Scientist: The surface this nanobody covers is a patch of helices, strands and an adjoining loop on a DUF1651 domain-containing protein from a Synechococcus strain.

The target sequence is: MQDRSDRAADASLHPHGGEGWLVNGEQELIVQFRPLGAAPQTQWVELRTFRWVRPHPPVPQSQRRMLRSSAIDAWQHMLKVGWRRCAAPVR

The starting binder, numbered sequentially along its chain, is: EVQLLESGGGLVQAGDSLRLSCAASGRTYSILAMGWFRQAPGKEREFVAAINLYRDSTYYADSVKGRFTISRDNAKNTVYLQMNSLKPEDTAIYYCAADLIAFDLSDFTPSNVQYWGQGTQVTVSS

Co-folded model of the target and the binder:
Amino acid sequence: MQDRSDRAADASLHPHGGEGWLVNGEQELIVQFRPLGAAPQTQWVELRTFRWVRPHPPVPQSQRRMLRSSAIDAWQHMLKVGWRRCAAPVR
Amino acid sequence: EVQLLESGGGLVQAGDSLRLSCAASGRTYSILAMGWFRQAPGKEREFVAAINLYRDSTYYADSVKGRFTISRDNAKNTVYLQMNSLKPEDTAIYYCAADLIAFDLSDFTPSNVQYWGQGTQVTVSS
Repeated sequence: MQDRSDRAADASLHPHGGEGWLVNGEQELIVQFRPLGAAPQTQWVELRTFRWVRPHPPVPQSQRRMLRSSAIDAWQHMLKVGWRRCAAPVR
Repeated sequence: EVQLLESGGGLVQAGDSLRLSCAASGRTYSILAMGWFRQAPGKEREFVAAINLYRDSTYYADSVKGRFTISRDNAKNTVYLQMNSLKPEDTAIYYCAADLIAFDLSDFTPSNVQYWGQGTQVTVSS
């Protein structure tokens, strides 16, 4: 885990998840979790799903919105089932 | 990659029951939700039922509530649709689908799912 500093910085900024990028290389997918609101109890998170076959840039597939609590739940569970944190892909 | 294989379709009389199965294979540990859509000739695919594989929450289209039940067997990565009190209006090709991204079943839509089965025909005669 030689990239712990990047992951530790991401975790300290968003300790429960729900913001940032998750990648699943085996499924060729990358997802951006992007908060949309200011108020925590009404905050929506947009999930932008891309197909990503390196070395090509990600290609948009779909978008969906959910409450922040649901997005945190999804994020945490996705990490348990083959997704990993990653930096934003270079355009 | 994930493959979904439906089974259990057939021809039945109105009022009968059928049980559909959807077996997931391949790299299935990433699947968060599975469910069913159906498509009658000349119509768009419509949502039928979905289940979150980790919370056991379920969600049903209004047209099937009380008649259809979705369930799962995680040991086989199999999802079932028990269809009771079938009506001619239930005639359609039934498609299994899988969503790898999110737990909110209101987002289980054709544009959001990542994998589809080939479909199984259900025909309900009067």

Colleague: All the structures and binding outcomes we discuss are computed predictions, not measurements. Each step makes substitutions in the incumbent, the best binder so far.

Scientist: Binder Tyr54 rests against target His77, while binder Asn112 touches target Arg64 and makes a backbone hydrogen bond to it. Does p.Tyr54Phe/p.Asn112Leu weaken or strengthen the association?

Colleague: Weakens it, the model predicts. Both side chains keep their partners, but that bond disappears, as do those from binder Arg27 to target Gln27 and binder Ser30 to target Asn24. These lost bonds may explain the decline.

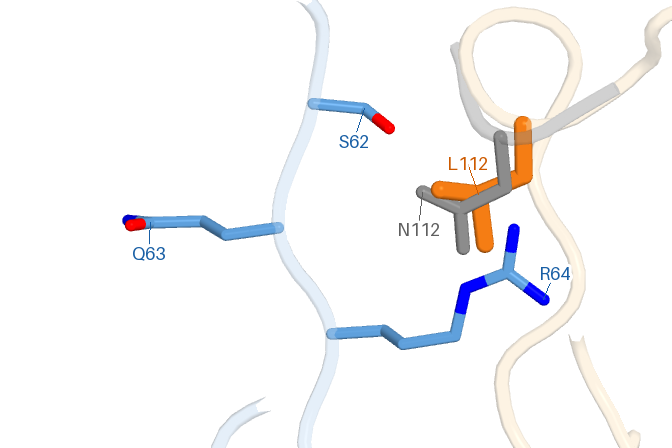
Here p.Asn112Leu is shown near target Arg64, with the old side chain gray, the new one orange and target residues blue. The close-ups each come from a single predicted structure, whose polar contacts are dashed; the text counts only contacts that most of the models share.

Scientist: Binder Ser30, in CDR1, hydrogen-bonds to target Asn24 and the Val81 backbone. Binder Ile101, in CDR3, nestles among target Val31, Thr49, Arg64, Met78 and Trp83. Does p.Ser30Lys/p.Ile101Thr improve or worsen binding?

Colleague: Predicted binding worsens greatly. No reliable bound arrangement emerges, so contacts cannot tell us which substitution is responsible.

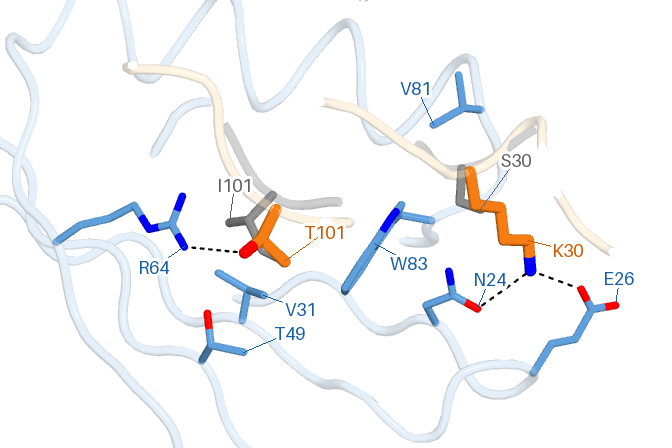
The p.Ser30Lys/p.Ile101Thr sites appear with target Asn24, Arg64 and Val81.

Scientist: Binder Arg27 touches target Glu26 and makes a backbone hydrogen bond to target Gln27. Binder Tyr29 hydrogen-bonds to Glu26 and leans on target Val81. What verdict would you give p.Arg27Lys/p.Tyr29Arg?

Colleague: Favourable; predicted binding goes up, and this becomes the incumbent. Lys27 keeps both contacts, while Arg29 keeps only Val81. Extra positive charge near acidic Glu26 may help, though no new contact shows it.

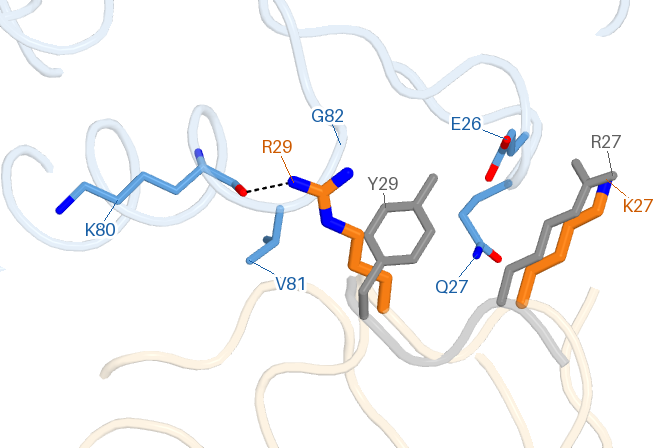
Target Glu26, Gln27 and Val81 accompany p.Arg27Lys/p.Tyr29Arg.

Scientist: Binder Ile101, in its largely hydrophobic pocket, and binder Asp107 both touch target Arg64. Hypothetically, would p.Ile101Arg/p.Asp107His make binding worse or better?

Colleague: Much worse in the model, which cannot place the binder with confidence. A long, positive side chain probably suits neither the pocket nor Arg64, and a negative charge is removed too.

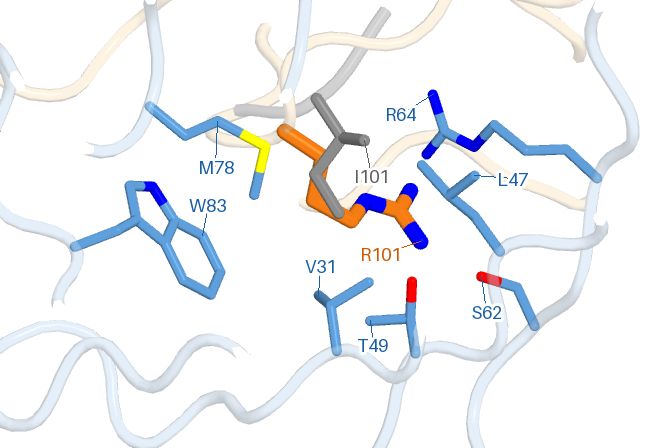
The p.Ile101Arg variant is overlaid on the earlier pose near target Val31, Arg64 and Trp83.

Scientist: Binder Lys27 contacts target Glu26 and Gln27, and binder Arg29 covers target Val81. Does p.Lys27Arg/p.Arg29Ser weaken or strengthen the association?

Colleague: It is predicted to weaken it. Arg27 adds a salt bridge to Glu26, but Ser29 scarcely reaches Val81, suggesting that a longer side chain there is worth more than the bridge.

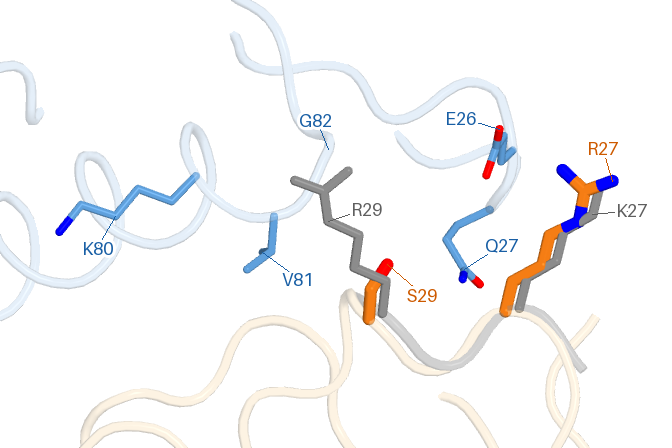
The p.Lys27Arg/p.Arg29Ser sites appear with target Glu26 and Val81.

Scientist: Binder Ile101 occupies the pocket, and binder Phe103 lies along a target helix at Asp73, Ala74 and His77. Does p.Ile101Asp/p.Phe103Val improve or worsen binding?

Colleague: Worsens it sharply, by prediction, leaving the docking uncertain. Burying a charge and shrinking the helix contact could both be costly.

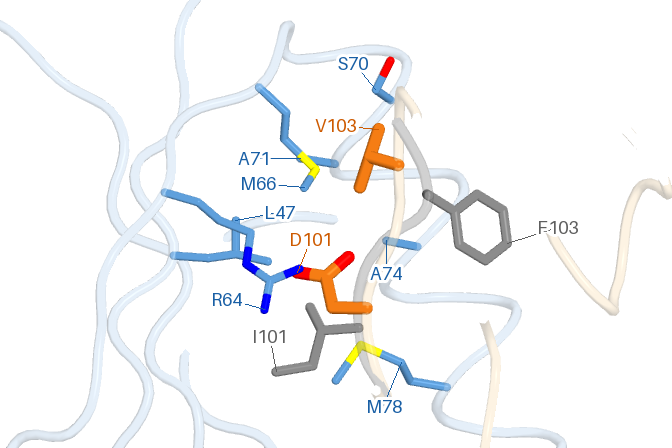
The p.Ile101Asp/p.Phe103Val variant is overlaid on the earlier pose near target Arg64, Ala74 and Met78.

Scientist: Binder Arg29 meets target Val81, and binder Gln114 meets target Leu29. Your verdict on p.Arg29Ser/p.Gln114Asp?

Colleague: Unfavourable; computed binding falls steeply, without a dependable pose. Serine again accompanies a loss, and putting a charge beside leucine may compound it.

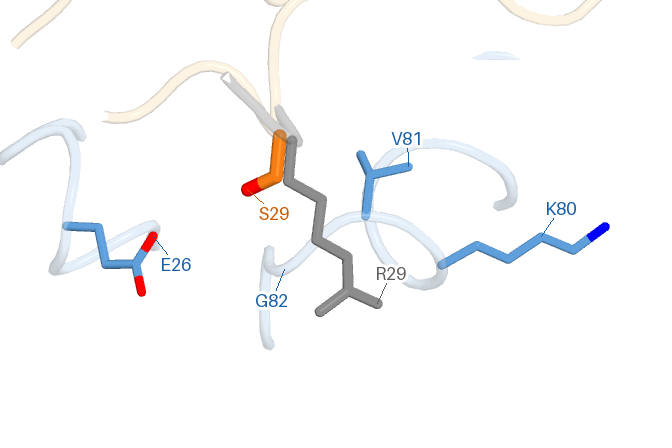
Target Glu26 and Val81 accompany p.Arg29Ser.

Scientist: Binder Phe103 lies against target Asp73, Ala74 and His77, and binder Asp107 against target Arg64. Would p.Phe103Trp/p.Asp107Asn make binding worse or better?

Colleague: Better, the model says, so both carry forward. Trp103 extends the helix contact to target Ser70. Asn107 keeps Arg64 and hydrogen-bonds to the backbone of target Arg65. The broader ring and new bond together seem to outweigh losing binder Arg55's salt bridge to Asp73.

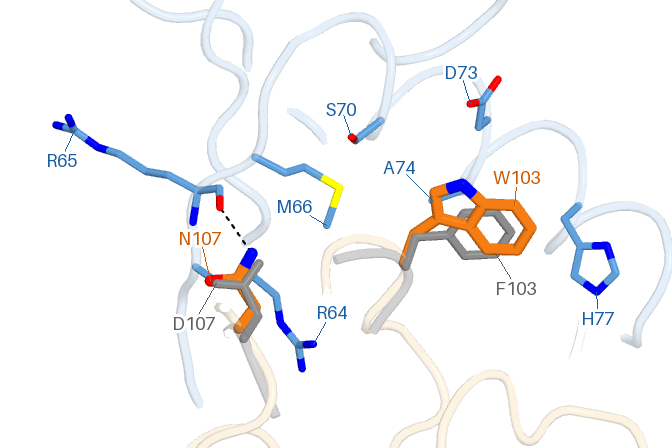
The p.Phe103Trp/p.Asp107Asn sites appear with target Arg65, Ser70 and His77.

Scientist: Binder Arg55 now lacks a steady partner, binder Leu100 touches target Gln27 and Trp83, and binder Asn107 holds target Arg64 and Arg65. Does p.Arg55Glu/p.Leu100Ile/p.Asn107Gly weaken or strengthen the association?

Colleague: Weakens it greatly in the prediction. Glu55 stays unengaged, Ile100 trades Trp83 for target Leu29, and Gly107 only grazes Arg64. Binder Ser30 loses its bond to target Val81, and binder Tyr115 its packing against target Gln27. Both CDR1 and CDR3 appear to loosen.

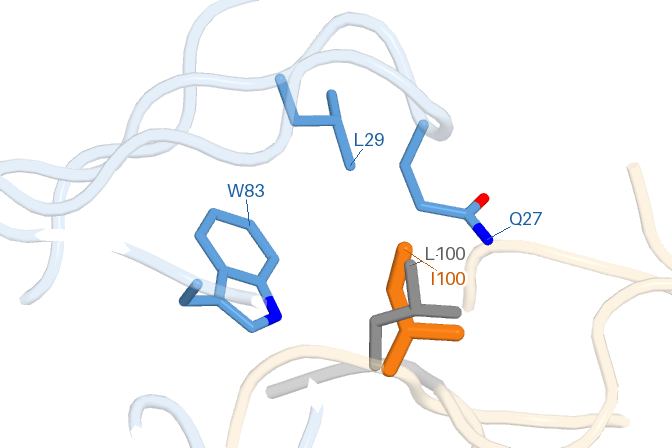
Target Gln27, Leu29 and Trp83 accompany p.Leu100Ile.

Scientist: Binder Ser30 bonds to target Asn24 and Val81, while binder Asp104 just brushes target Met66. Can you tell me whether p.Ser30Thr/p.Asp104Tyr improves or worsens binding?

Colleague: Modelled binding worsens a great deal. Tyr104 reaches target Ser70, and Thr30 touches Val81 but exchanges both of serine's bonds for one to target Gln27. Even an extra methyl may misalign the hydroxyl.

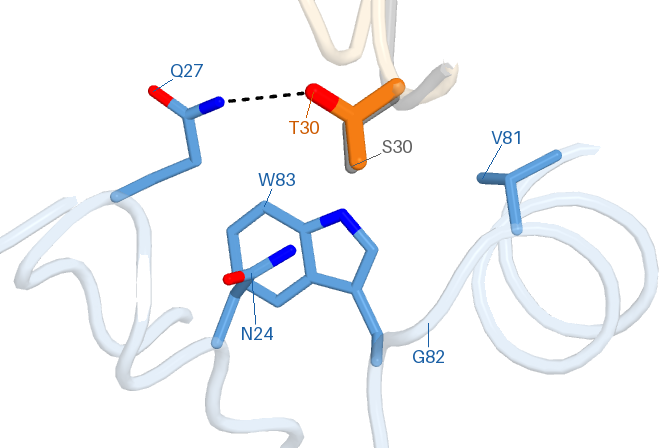
The p.Ser30Thr site appears with target Asn24, Gln27 and Val81.

Scientist: Binder Lys27 contacts target Glu26 and Gln27, and binder Asp104 still skims target Met66. What is your verdict on p.Lys27His/p.Asp104Gln?

Colleague: Unfavourable; expected binding goes down. His27 keeps both contacts, and Gln104 settles against target Met66 and Ser70, hydrogen-bonding to the latter. However, binder Tyr115 loses its packing on Gln27. That, or less positive charge near Glu26, may outweigh the gains.

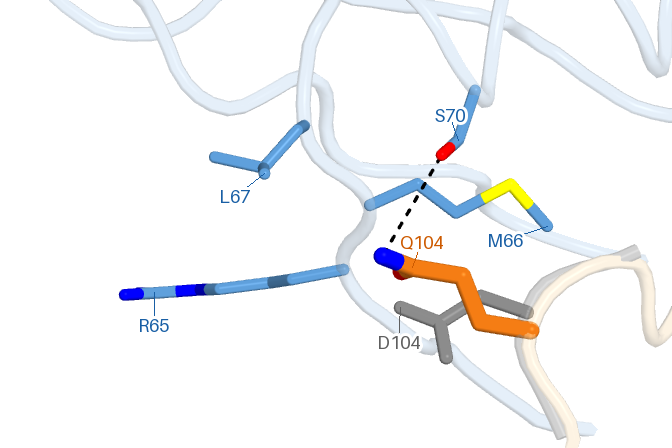
Target Met66 and Ser70 accompany p.Asp104Gln.

Scientist: Binder Ser30 bridges target Asn24 and Val81, and binder Leu100 rests on target Gln27 and Trp83. Would p.Ser30Ala/p.Leu100Gly be worse or better?

Colleague: Far worse for predicted binding. Both new residues make only glancing contact, and binder Ile101 loses target Val31 and Thr49. Binder Lys27 swaps its Gln27 bond for a salt bridge to target Glu26, and binder Gln114 bonds to Gln27. Apparently these cannot replace the missing hydroxyl and hydrophobic bulk.

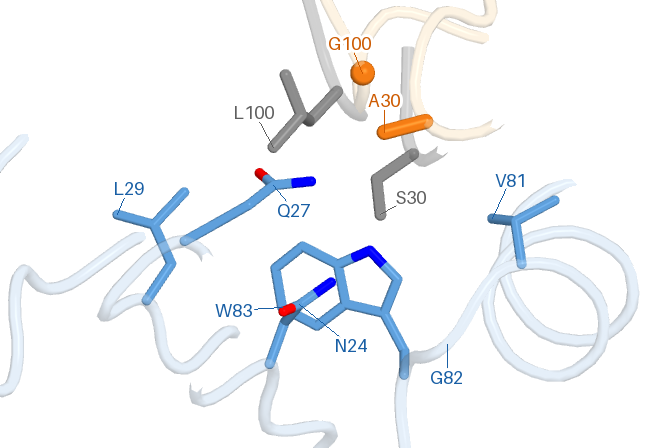
The p.Ser30Ala/p.Leu100Gly sites appear with target Asn24, Gln27 and Trp83.

Scientist: Binder Asn112 touches target Arg64 and binder Tyr115 touches target Gln27, each with a hydrogen bond. Does p.Asn112Met/p.Tyr115Leu weaken or strengthen the association?

Colleague: The computed association is much weaker. Met112 keeps the contact without the bond, and Leu115 disengages. Binder Ser30 leaves target Asn24 and Val81 for Gln27, and binder Ile101 loses Arg64. The original polar pair may help position the loops.

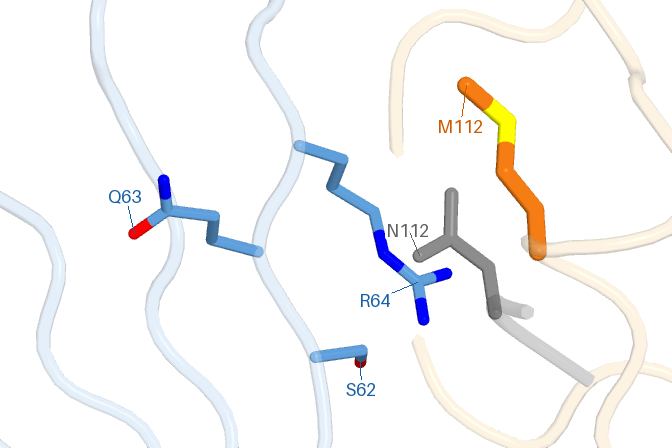
Target Ser62, Gln63 and Arg64 accompany p.Asn112Met.

Scientist: Binder Ile101 contacts target Val31, Thr49, Arg64 and Trp83, binder Ser106 has no stable partner, and binder Gln114 touches target Leu29. Does p.Ile101Thr/p.Ser106Trp/p.Gln114Asn improve or worsen binding?

Colleague: Improves it, by prediction, giving a new incumbent. Thr101 hydrogen-bonds to Arg64 and touches target Met78, Trp106 meets target Trp44, and Asn114 makes little contact. Binder Asp104 gains a bond to target Ser70, and the backbone bond to Arg64 passes from binder Asn112 to Asn107. The aromatic contact and new bonds plausibly help, though no substitution is isolated. Since threonine is acceptable here, suspicion for its earlier loss shifts toward the accompanying p.Ser30Lys.

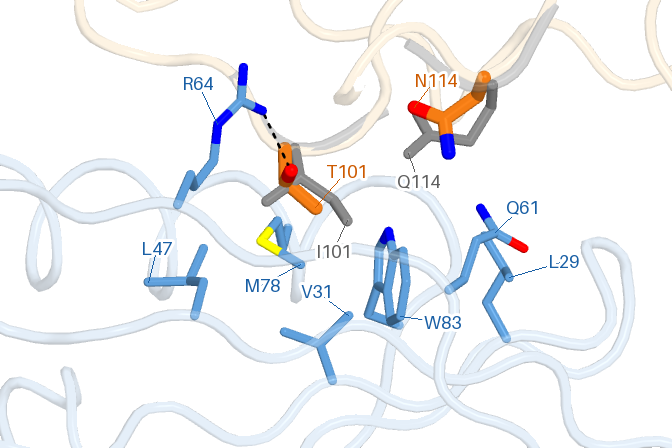
The p.Ile101Thr/p.Gln114Asn sites appear with target Leu29, Arg64 and Met78.

Scientist: Binder Ser30 now contacts target Asn24, Gln27 and Val81, and binder Thr101 target Arg64 and Met78. What verdict does p.Ser30Gly/p.Thr101Glu get?

Colleague: Unfavourable; predicted binding drops heavily. Glu101 enters the pocket, forming a salt bridge with Arg64 and a hydrogen bond with target Thr49, but Gly30 hardly meets Val81. Losing serine's bonds, or stripping water from glutamate, may cost more than the bridge returns.

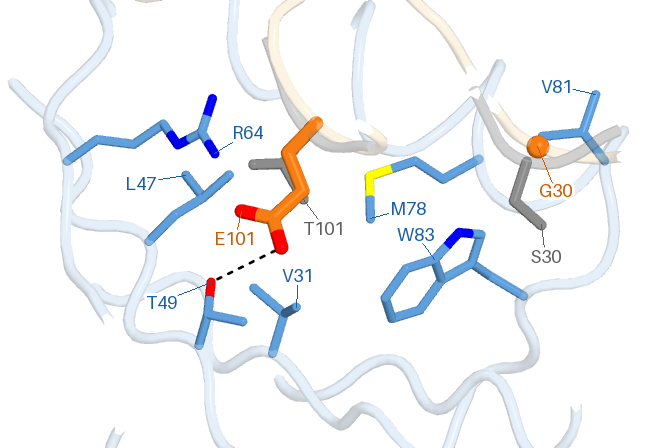
Target Thr49, Arg64 and Val81 accompany p.Ser30Gly/p.Thr101Glu.

Scientist: Binder Thr101 bonds to target Arg64, and binder Trp103 spans the target helix from Ser70 to His77. Would p.Thr101Ile/p.Trp103Phe, restoring both starting residues, be worse or better?

Colleague: Much worse, as modelled. Ile101 touches target Val31 and Arg64, but Phe103 finds no lasting contact, and binder Asp104 loses its Ser70 bond. Binder Tyr54 and Arg55 do regain their original partners. Phenylalanine reaches the helix in the starting design, so its fit probably depends on the surrounding loop.

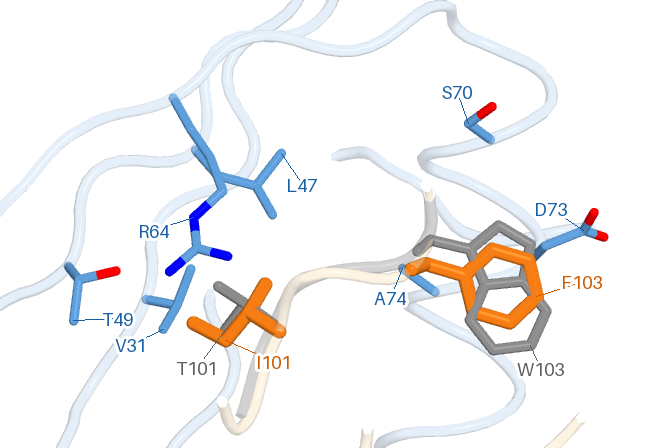
The p.Thr101Ile/p.Trp103Phe sites appear with target Val31, Arg64 and Ser70.

Scientist: Binder Ser30 bonds to target Asn24 and Val81, while binder Ser111 grazes target Ser62. Does p.Ser30Arg/p.Ser111Lys weaken or strengthen the association?

Colleague: Weakens it severely in the model, with no trustworthy placement. Arginine may be too large for the Ser30 site, though the lysine could contribute.

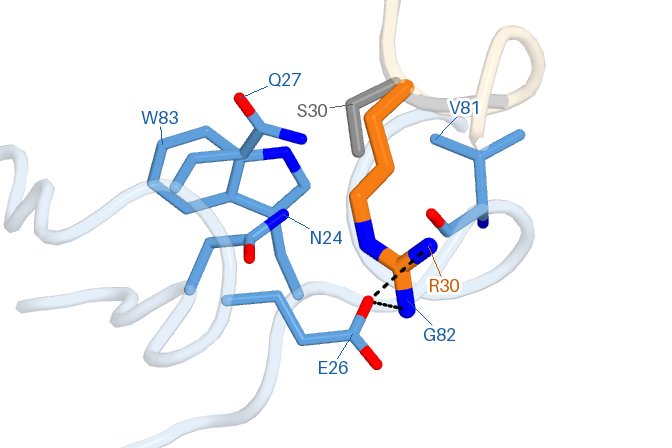
Target Asn24, Gln27 and Val81 accompany p.Ser30Arg.

Scientist: Binder Thr101 hydrogen-bonds to target Arg64, which binder Asn112 also touches. Does p.Thr101Pro/p.Asn112Ser improve or worsen binding?

Colleague: Predicted binding is far worse, and the pose is unresolved. Proline removes the hydroxyl and constrains the backbone, possibly distorting CDR3, but this step cannot separate its effect from serine's.

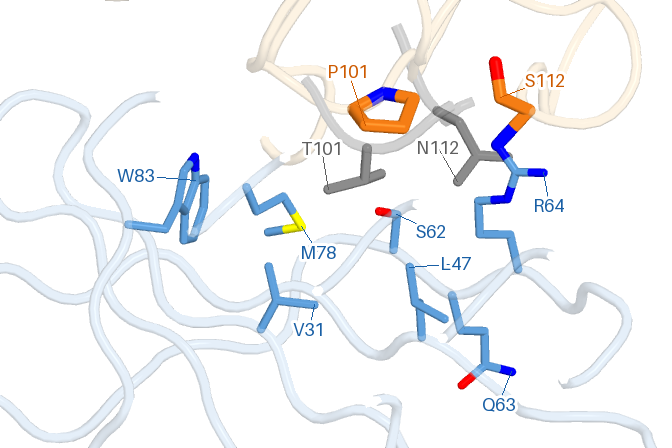
The p.Thr101Pro/p.Asn112Ser sites appear with target Arg64 and Met78.

Scientist: Which design is best overall?

Colleague: The incumbent carrying p.Arg27Lys/p.Tyr29Arg/p.Ile101Thr/p.Phe103Trp/p.Ser106Trp/p.Asp107Asn/p.Gln114Asn. It is predicted to bind far better than the start, with a confidently modelled interface.

Its sequence is: EVQLLESGGGLVQAGDSLRLSCAASGKTRSILAMGWFRQAPGKEREFVAAINLYRDSTYYADSVKGRFTISRDNAKNTVYLQMNSLKPEDTAIYYCAADLTAWDLWNFTPSNVNYWGQGTQVTVSS

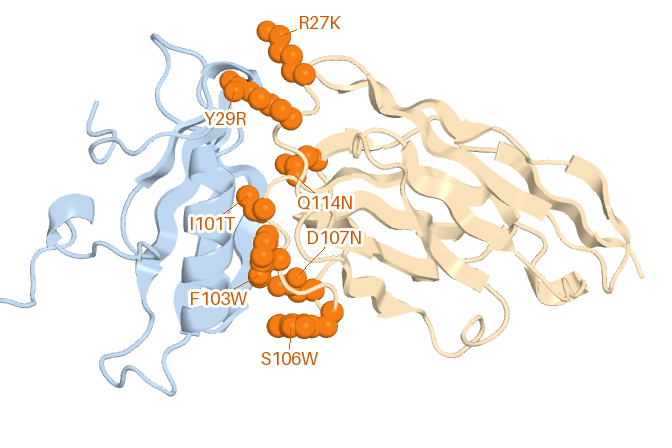
The whole final complex shows the target in pale blue, the binder in pale orange and side chains changed from the start as orange spheres.

Scientist: So what does this target want from a binder?

Colleague: In CDR1, the predictions favour positive Lys27 and Arg29 beside target Glu26, with which Arg29 ultimately forms a salt bridge. They also favour the small hydroxyl side chain of binder Ser30, linking target Asn24 to the Val81 backbone.

In CDR3, they favour hydrophobic Leu100 against target Trp83, and broad aromatic rings, with binder Trp103 along the helix and Trp106 on target Trp44. Polar residues complete the interface: binder Asp99, Thr101, Asn107 and Asn112 surround target Arg64, binder Asp104 bonds to target Ser70, and binder Tyr115 to target Gln27.

Because substitutions come in groups, individual blame remains an inference. Still, the predictions argue against replacing binder Ser30, putting a charge or proline at 101, trimming 100 or 107 to glycine, or making 112 and 115 purely hydrophobic. A new salt bridge does not assure better predicted binding when existing packing or hydrogen bonds are lost.